# Nanobody mutations against a cold shock protein from Austwickia chelonae

A histidine on a β-strand, with an arginine beside it and two valines nearby, marked the modelled binding site on the Austwickia chelonae cold shock protein. All structures and effects on binding described here were computed, and none was measured.

Target sequence: MQASVHRYDEASGKAQVVTDAGEVLTVSATVVRSSGFHRLRIGQRLSLGLDESASVVRISVPGIEPRQSPAGTTPDTA

Starting nanobody: QVQLQESGGGLVQAGGSLRLSCAASGSISSLNYMGWYRQAPGKQRELLASIFSNGIINYADSVKDRFTISRDNAKNTVYLQINSLKPEDTAVYYCNSVKYYGDEPVDSYWGQGTQVTVSS

This is the structural model for those sequences.
């Protein structure tokens, strides 16, 4: 599932994303910190991993499995 | 409270163009996001273009070369210029916005949609 960051609060470390279906989801500070991203930017494209409760449990560069730091099709401009 | 009103849809022949408008009214000073989506019968709603408060613009790859989003802040209106239209672009086109109050719960707003029908 892909989404765009539409809010990132540097003080709390939380983010909010809008999915390509128009759904708004919160990304916890813990998930952001564990992602390998230094920071997030408004407009940034992400791939989301959801659990069975539709909570965001992982974020990564679009089209890349989240085990590695970003490289590939989306530039890292954070 | 925010209200969104789409307009500019209609019937057009393949290869034609339309300019869609999304006019926002109400408490619009804190909108962080304006997005254009479409939904064809039996399909999931899909993102076409988005414009963020910082001026960043994203497009879906499928429409990147044909669609252009723009904003007129004086009119509180976002436009989607849709060119080189194909029958597969036939759908209801929606605009969406998201509003925040600090870390308070997010309000999401949708317009009622405007029909675009592309004949061959």
């Amino acid at each position: 599932m892909q989404a765009s960051v539409h809010r990132y609060d540097e003080a709390s470390g939380k983010a909010q994303v809008v999915t390509d279906a128009g759904e708004v989801l919160t990304v916890s500070a813990t998930v952001v910190r564990s992602s390998g991203f230094h920071r997030l930017r408004i407009g940034q494209r992400l791939s989301l991993g959801l659990d069975e409760s539709a909570s965001v449990v992982r974020i990564s560069v679009p089209g890349i499995e989240p085990r590695q730091s970003p490289a590939g099709t989306t530039p890292d401009t954070a | 409270q925010v209200q969104l009103q789409e307009s500019g849809g209609g019937l057009v022949q393949a290869g034609g163009s339309l300019r869609l408008s999304c006019a926002a009214s109400g408490s619009i000073s804190s909108l962080n996001y304006m997005g254009w989506y479409r939904q064809a019968p039996g399909k999931q709603r899909e993102l076409l273009a988005s414009i963020f408060s910082n001026g960043i613009i994203n497009y879906a790859d499928s429409v990147k070369d044909r669609f252009t989003i723009s904003r007129d802040n004086a009119k509180n209106t976002v436009y989607l210029q849709i060119n080189s239209l194909k029958p597969e672009d036939t759908a209801v086109y929606y605009c969406n916005s998201v509003k925040y109050y600090g870390d308070e719960p997010v309000d999401s707003y949708w317009g009622q949609g405007t029909q675009v029908t592309v004949s061959s």

Numbering is sequential along each chain and follows no antibody scheme. At the start, the binder's Phe52, Val98 and Tyr100 surrounded target His6, its Tyr33 lay on target Val18, and its framework met the target's Asp20 to Gly22 turn. Each trial mutated the parent sequence, meaning the best binder up to that point.

1. Serine was put in place of Asn32, a CDR1 residue that only grazed target His6. Predicted affinity was higher, and this became the parent sequence. Ser32 rested against His6 and hydrogen-bonded to it, probably because the shorter side chain set its hydroxyl at a suitable distance from the ring. Binder Val98 also gained contact with target Val18.

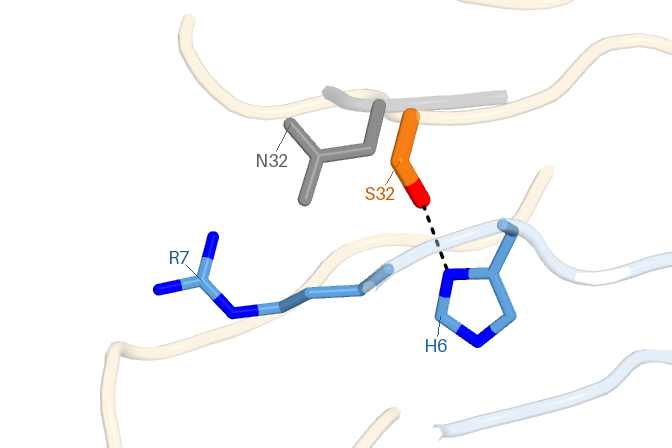
Serine (orange) in place of Asn32 (gray), with target His6 and Arg7 in blue. Throughout, dashed lines are the polar contacts of just the one model drawn; the description keeps to bonds found in a majority of the models.

2. This trial tested serine in place of Gly102, which brushed target Arg7 from CDR3. Predicted affinity was about the same, and the parent sequence stayed. The serine found no lasting partner, so its hydroxyl apparently had little to add.

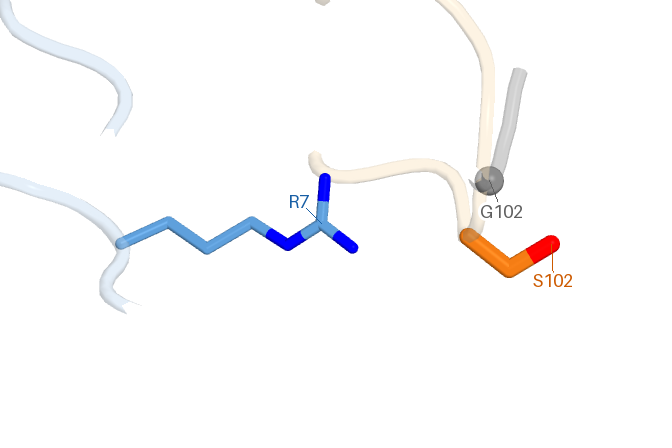
Serine in place of Gly102, with target Arg7.

3. Tyrosine went in place of Val98, and glutamine in place of Gly102. The valine had lain against target His6, Val18 and Val24, while the glycine skimmed Arg7. The pair lowered predicted affinity. Tyr98 kept both valine contacts and hydrogen-bonded to the backbone of target Gly22, but both it and binder Ser32 lost His6. The ring may have been too bulky here, though its effect was not separated from the glutamine's.

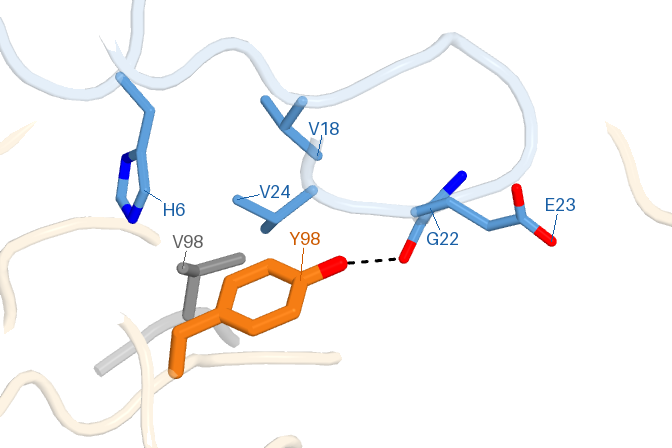
Tyrosine in place of Val98, with target His6, Val18, Gly22 and Val24.

4. Tyrosine in place of Phe52 was paired with threonine in place of Asn96. Phe52 had covered target Ser4, His6, Ile42 and Gly43, and Asn96 had lightly touched Val18 and Gly22. Predicted affinity was far lower. Tyr52 met the same four residues, and Thr96 made no steady contact. Burying a new hydroxyl may have been costly, but the contacts did not explain so large a drop.

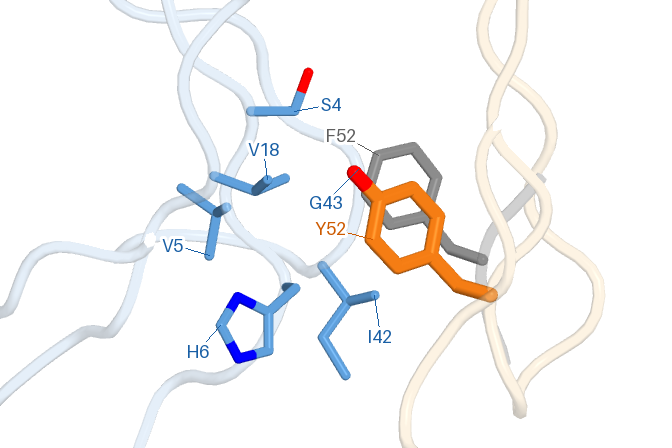
Tyrosine in place of Phe52, with target Ser4, His6, Ile42 and Gly43.

5. CDR1 received glycine in place of Ser32 and isoleucine in place of Tyr33. The serine had hydrogen-bonded to target His6, and the tyrosine had leaned on Val18. The result was a far lower predicted affinity. The complex could not be modelled reliably enough to read new contacts. Removing a hydrogen bond and an aromatic ring together may have left the loop without a foothold.

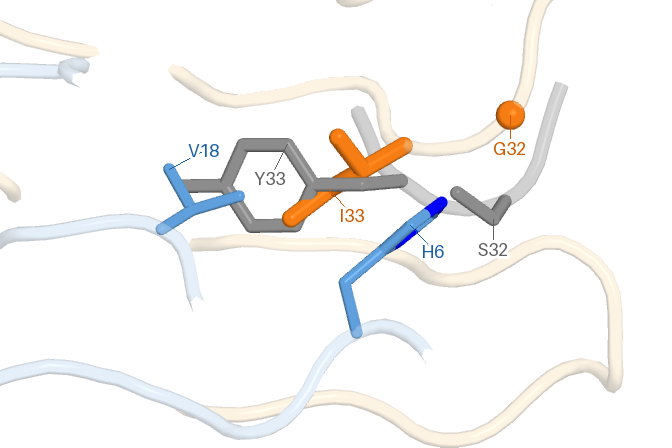
Glycine in place of Ser32 and isoleucine in place of Tyr33, with target His6 and Val18.

6. Asparagine returned in place of Ser32, the partner of target His6, with histidine in place of Tyr33, which lay on target Val18. Predicted affinity was much lower. Both new residues touched those same partners, but the hydrogen bond was gone, and binder Phe52 lost His6. The reversion undid the mutation of trial 1, and the smaller, more polar ring probably suited the valine less well.

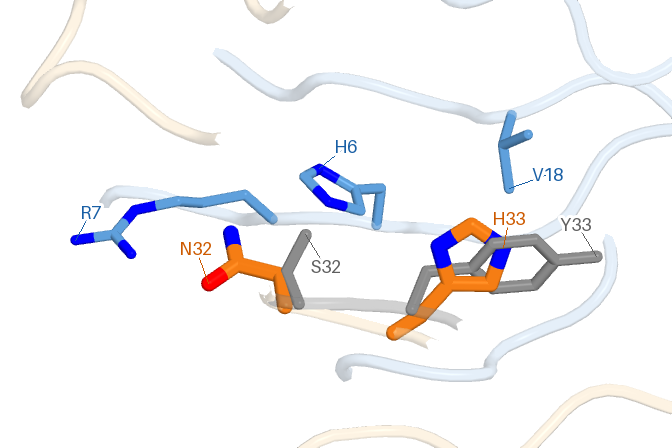
Asparagine in place of Ser32 and histidine in place of Tyr33, with target His6, Arg7 and Val18.

7. Glutamate was tried in place of Ser32, and aspartate in place of Ser53. The first serine had bonded to target His6, while the second scarcely reached Ile42. Predicted affinity came out lower. Glu32 traded His6 for a salt bridge with target Arg7, and Asp53 had no stable contact. The new charge pair may not have repaid the lost hydrogen bond and the cost of drawing acids away from water.

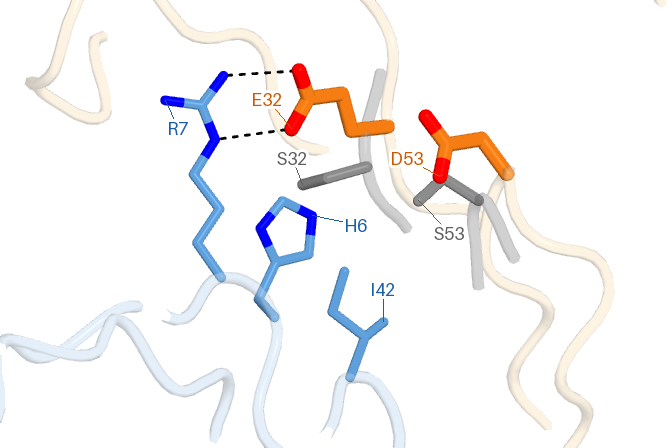
Glutamate in place of Ser32 and aspartate in place of Ser53, with target His6, Arg7 and Ile42.

8. Tyrosine in place of Asn96 came with arginine in place of Gly102. The old contacts were faint, Asn96 with target Val18 and Gly22, and Gly102 with Arg7. This variant had lower predicted affinity. Tyr96 pressed on Val18 and bonded to the Gly22 backbone, while the Arg102 backbone bonded to Arg7. However, binder Asn54 lost its hydrogen bond to target Ile42, and Ser32 and Val98 lost some packing, suggesting that the added bulk disturbed the fit elsewhere.

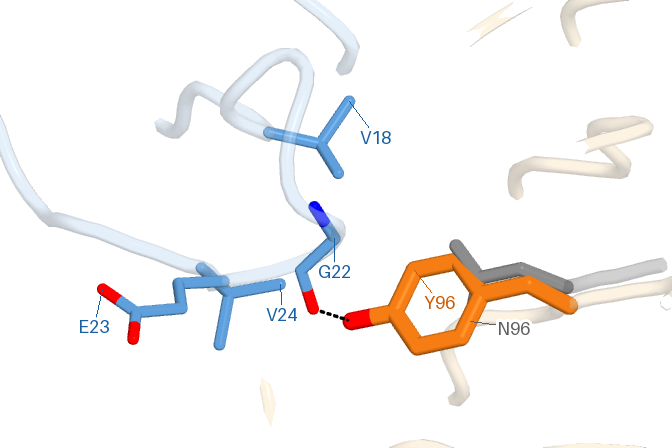
Tyrosine in place of Asn96, with target Val18, Gly22, Glu23 and Val24.

9. CDR2 took asparagine in place of Ser53, which grazed target Ile42, and isoleucine in place of Asn58, which hydrogen-bonded to the target's Gly43 backbone. Predicted affinity was essentially unchanged, and neither mutation was kept. Asn53 had no regular partner, while Ile58 lay against target Gly43 and Arg45. The new nonpolar contact may have roughly offset the lost bond and some lost packing on target His6 and Val18.

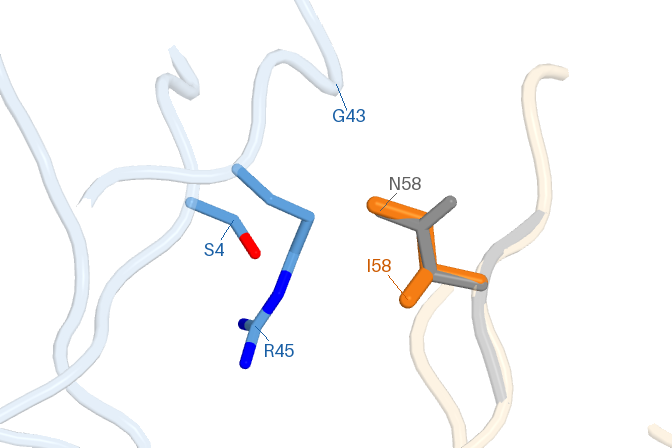
Isoleucine in place of Asn58, with target Ser4, Gly43 and Arg45 and the old binder overlaid on the new pose.

10. Serine in place of Asn54 was combined with phenylalanine in place of Tyr100. Asn54 had touched target Ile42 and hydrogen-bonded to its backbone, and Tyr100 had both touched and bonded to target Arg7. Predicted affinity was far lower. No trustworthy pose emerged. Shortening one side chain and removing the other's hydroxyl could have broken two hydrogen bonds at once, but each mutation's share remained unknown.

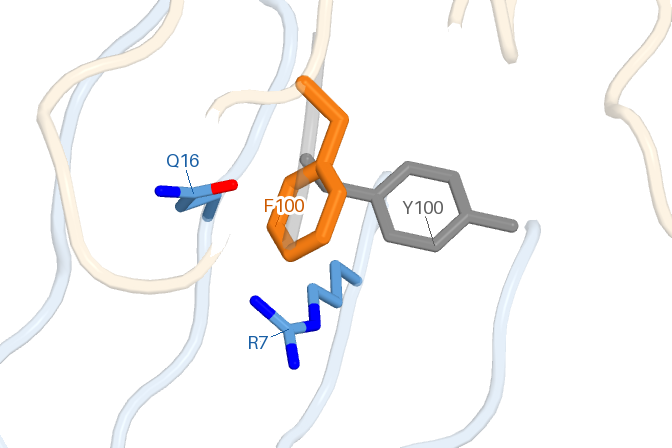
Phenylalanine in place of Tyr100, with target Arg7 and Gln16.

11. Leucine went in place of Asn58, and glutamine in place of Ser108. The old residues had hydrogen-bonded to the target backbone at Gly43 and Gly22, respectively. Predicted affinity was higher, and both mutations entered the parent sequence. Leu58 lay along target Arg45, whose side chain offers a nonpolar stem, while Gln108 kept the Gly22 bond and reached target Val24. Binder Phe52 also gained target Val5. Broader packing was a plausible cause, though neither mutation was tested alone.

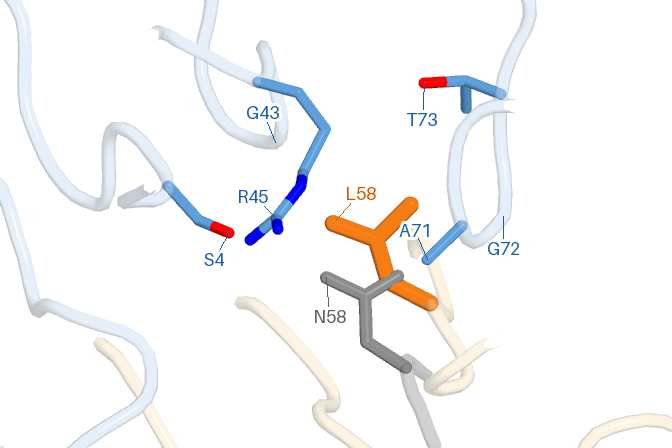
Leucine in place of Asn58, with target residues including Ser4, Gly43 and Arg45.

12. Glutamate in place of Ile57 accompanied leucine in place of Asn96. Ile57 had no steady contact, and Asn96 just brushed target Val18. Predicted affinity hardly moved, so the parent sequence was retained. Glu57 stayed off the target and Leu96 met Gly22, but the binder's Gln108 and Arg45 lost their hydrogen bonds to the backbone of that target turn. Gains and losses may have cancelled.

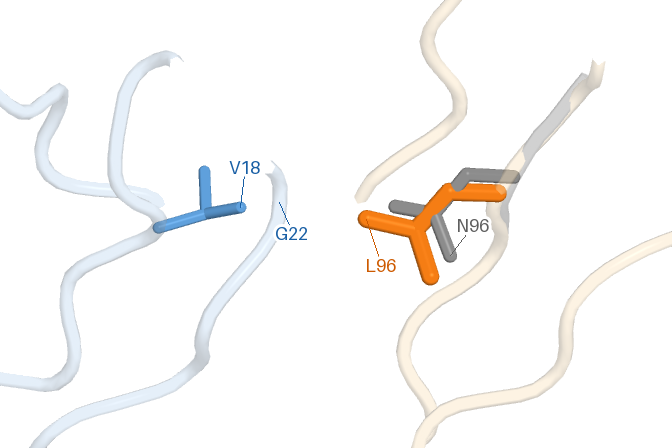
Leucine in place of Asn96, with target Val18 and Gly22.

13. CDR3 received leucine in place of Val98 and histidine in place of Pro105. In this parent sequence, the valine touched only target His6, and the proline skimmed Gln16. The pair gave higher predicted affinity and was carried forward. Leu98 spanned target His6, Val18 and Val24, whereas His105 had no lasting contact. Leucine probably filled this patch better than valine without tyrosine's bulk, although removing the proline could also have helped the loop settle.

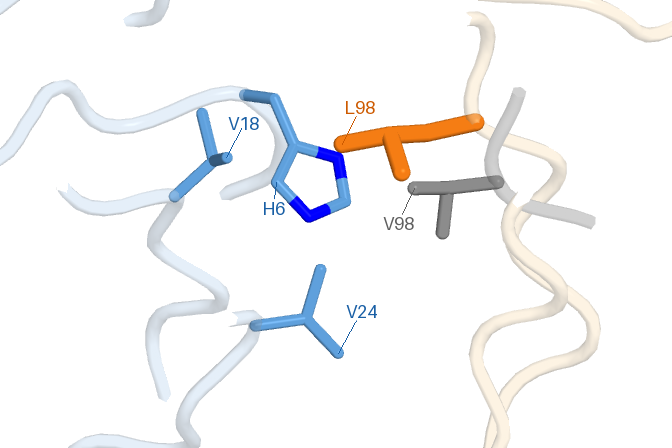
Leucine in place of Val98, with target His6, Val18 and Val24.

14. Arginine was put in place of Gly55, and asparagine in place of Tyr59. Neither old residue had consistently touched the target. Predicted affinity was much lower. Arg55 hydrogen-bonded to the backbone of target Ile42, but the binder shifted, and its Phe52 lost target Ser4 and Val5. The original residues may have supported the shape of CDR2, since glycine allows tight turns and tyrosine can pack within a nanobody.

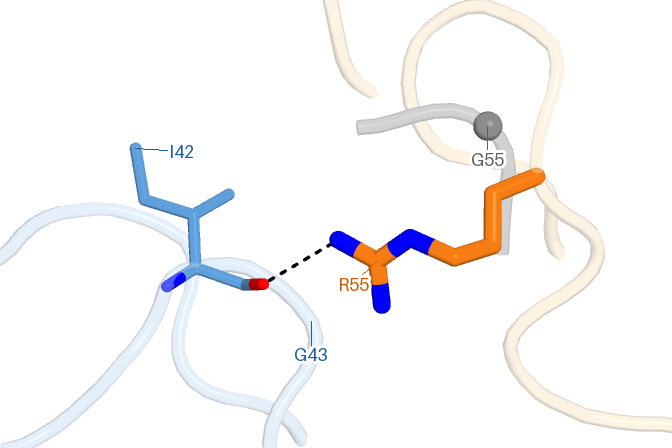
Arginine in place of Gly55, with target Ile42 and Gly43 and the old binder overlaid on the new pose.

15. Aspartate in place of Asn54 was tested with alanine in place of Gly55. The asparagine had rested on target Ile42 and bonded to its backbone, while the glycine had no regular partner. Lower predicted affinity followed. Neither new residue held a target contact. Aspartate lacks asparagine's hydrogen-bond donor, which could explain the lost bond, and alanine may have strained the turn.

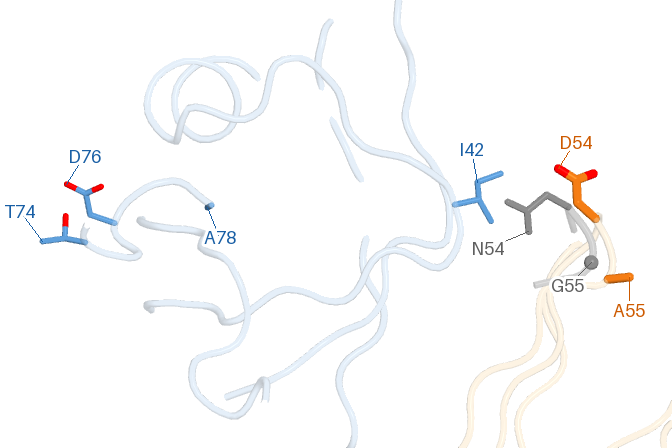
Aspartate in place of Asn54 and alanine in place of Gly55, with target Ile42, Thr74, Asp76 and Ala78.

16. The sole mutation was isoleucine in place of Asn54, the hydrogen-bond partner of the target's Ile42 backbone. Predicted affinity was lower. Ile54 still touched Ile42 but could not form the bond, and binder Phe52 lost target Ser4 and Val5. This suggested that the amide helped position CDR2 in a way that nonpolar contact did not.

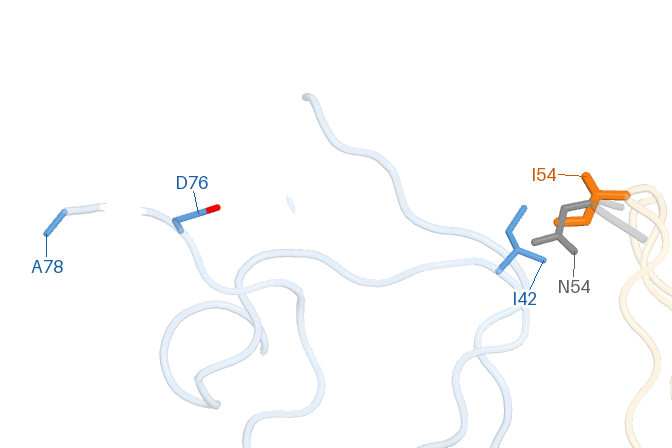
Isoleucine in place of Asn54, with target Ile42, Asp76 and Ala78.

17. Phenylalanine went in place of both Tyr33 and Tyr59. Tyr33 had lain against target His6 and Val18, while Tyr59 had no steady contact. Predicted affinity was far lower. The binder moved, Phe33 no longer held the target, and CDR3 lost contacts with target His6, Gln16 and Val18. One or both hydroxyls may have stabilized the binding surface, though neither had shown a hydrogen bond to the target.

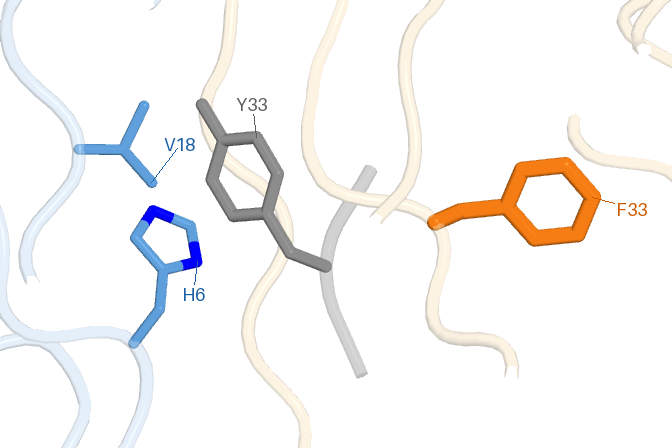
Phenylalanine in place of Tyr33, with target His6 and Val18.

The best design came from trial 13 and carried Ser32, Leu58, Leu98, His105 and Gln108. Its predicted affinity was far higher than the starting nanobody's, and its interface was modelled with moderate confidence.

Final sequence: QVQLQESGGGLVQAGGSLRLSCAASGSISSLSYMGWYRQAPGKQRELLASIFSNGIILYADSVKDRFTISRDNAKNTVYLQINSLKPEDTAVYYCNSLKYYGDEHVDQYWGQGTQVTVSS

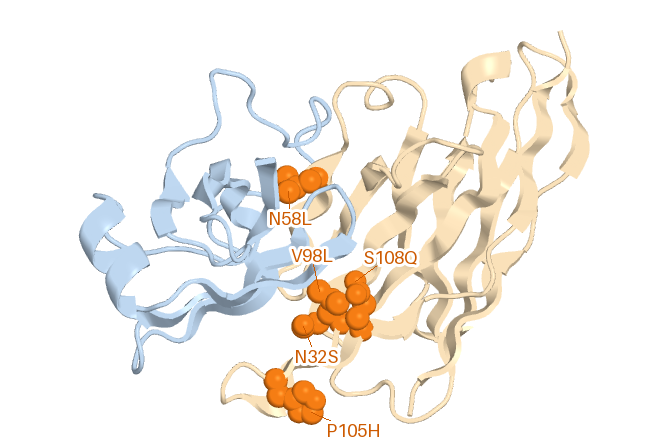
The final complex, with the target pale blue, the binder pale orange and side chains that differ from the start as orange spheres.

Overall, the predictions favored close packing around target His6, Val18 and Val24, supplied by binder Tyr33, Phe52, Val106 and a medium-sized aliphatic residue, leucine, at 98. Serine was preferred at binder position 32, although its own His6 contact did not persist in the final model. Leucine at 58, against target Arg45, was favored together with glutamine at 108.

Around that core, the predictions favored hydrogen bonds to the target backbone, from the amides of binder Asn54 to Ile42 and Gln108 to Gly22. The framework's Tyr37, Arg45, Leu47 and Trp110 held the target's Asp20 to Gly22 turn, and binder Glu104 paired with target Lys14, but these positions were never varied. Binder Tyr100 covered target Arg7 and Gln16.

The predictions argued against replacing binder Tyr33 or Asn54. On evidence from paired mutations only, they also disfavored tyrosine at 52, 96 or 98, phenylalanine at 100, and changes to Gly55 or Tyr59. A new salt bridge or hydrogen bond generally brought no predicted gain when established contacts around target His6 and Ile42 were lost in exchange.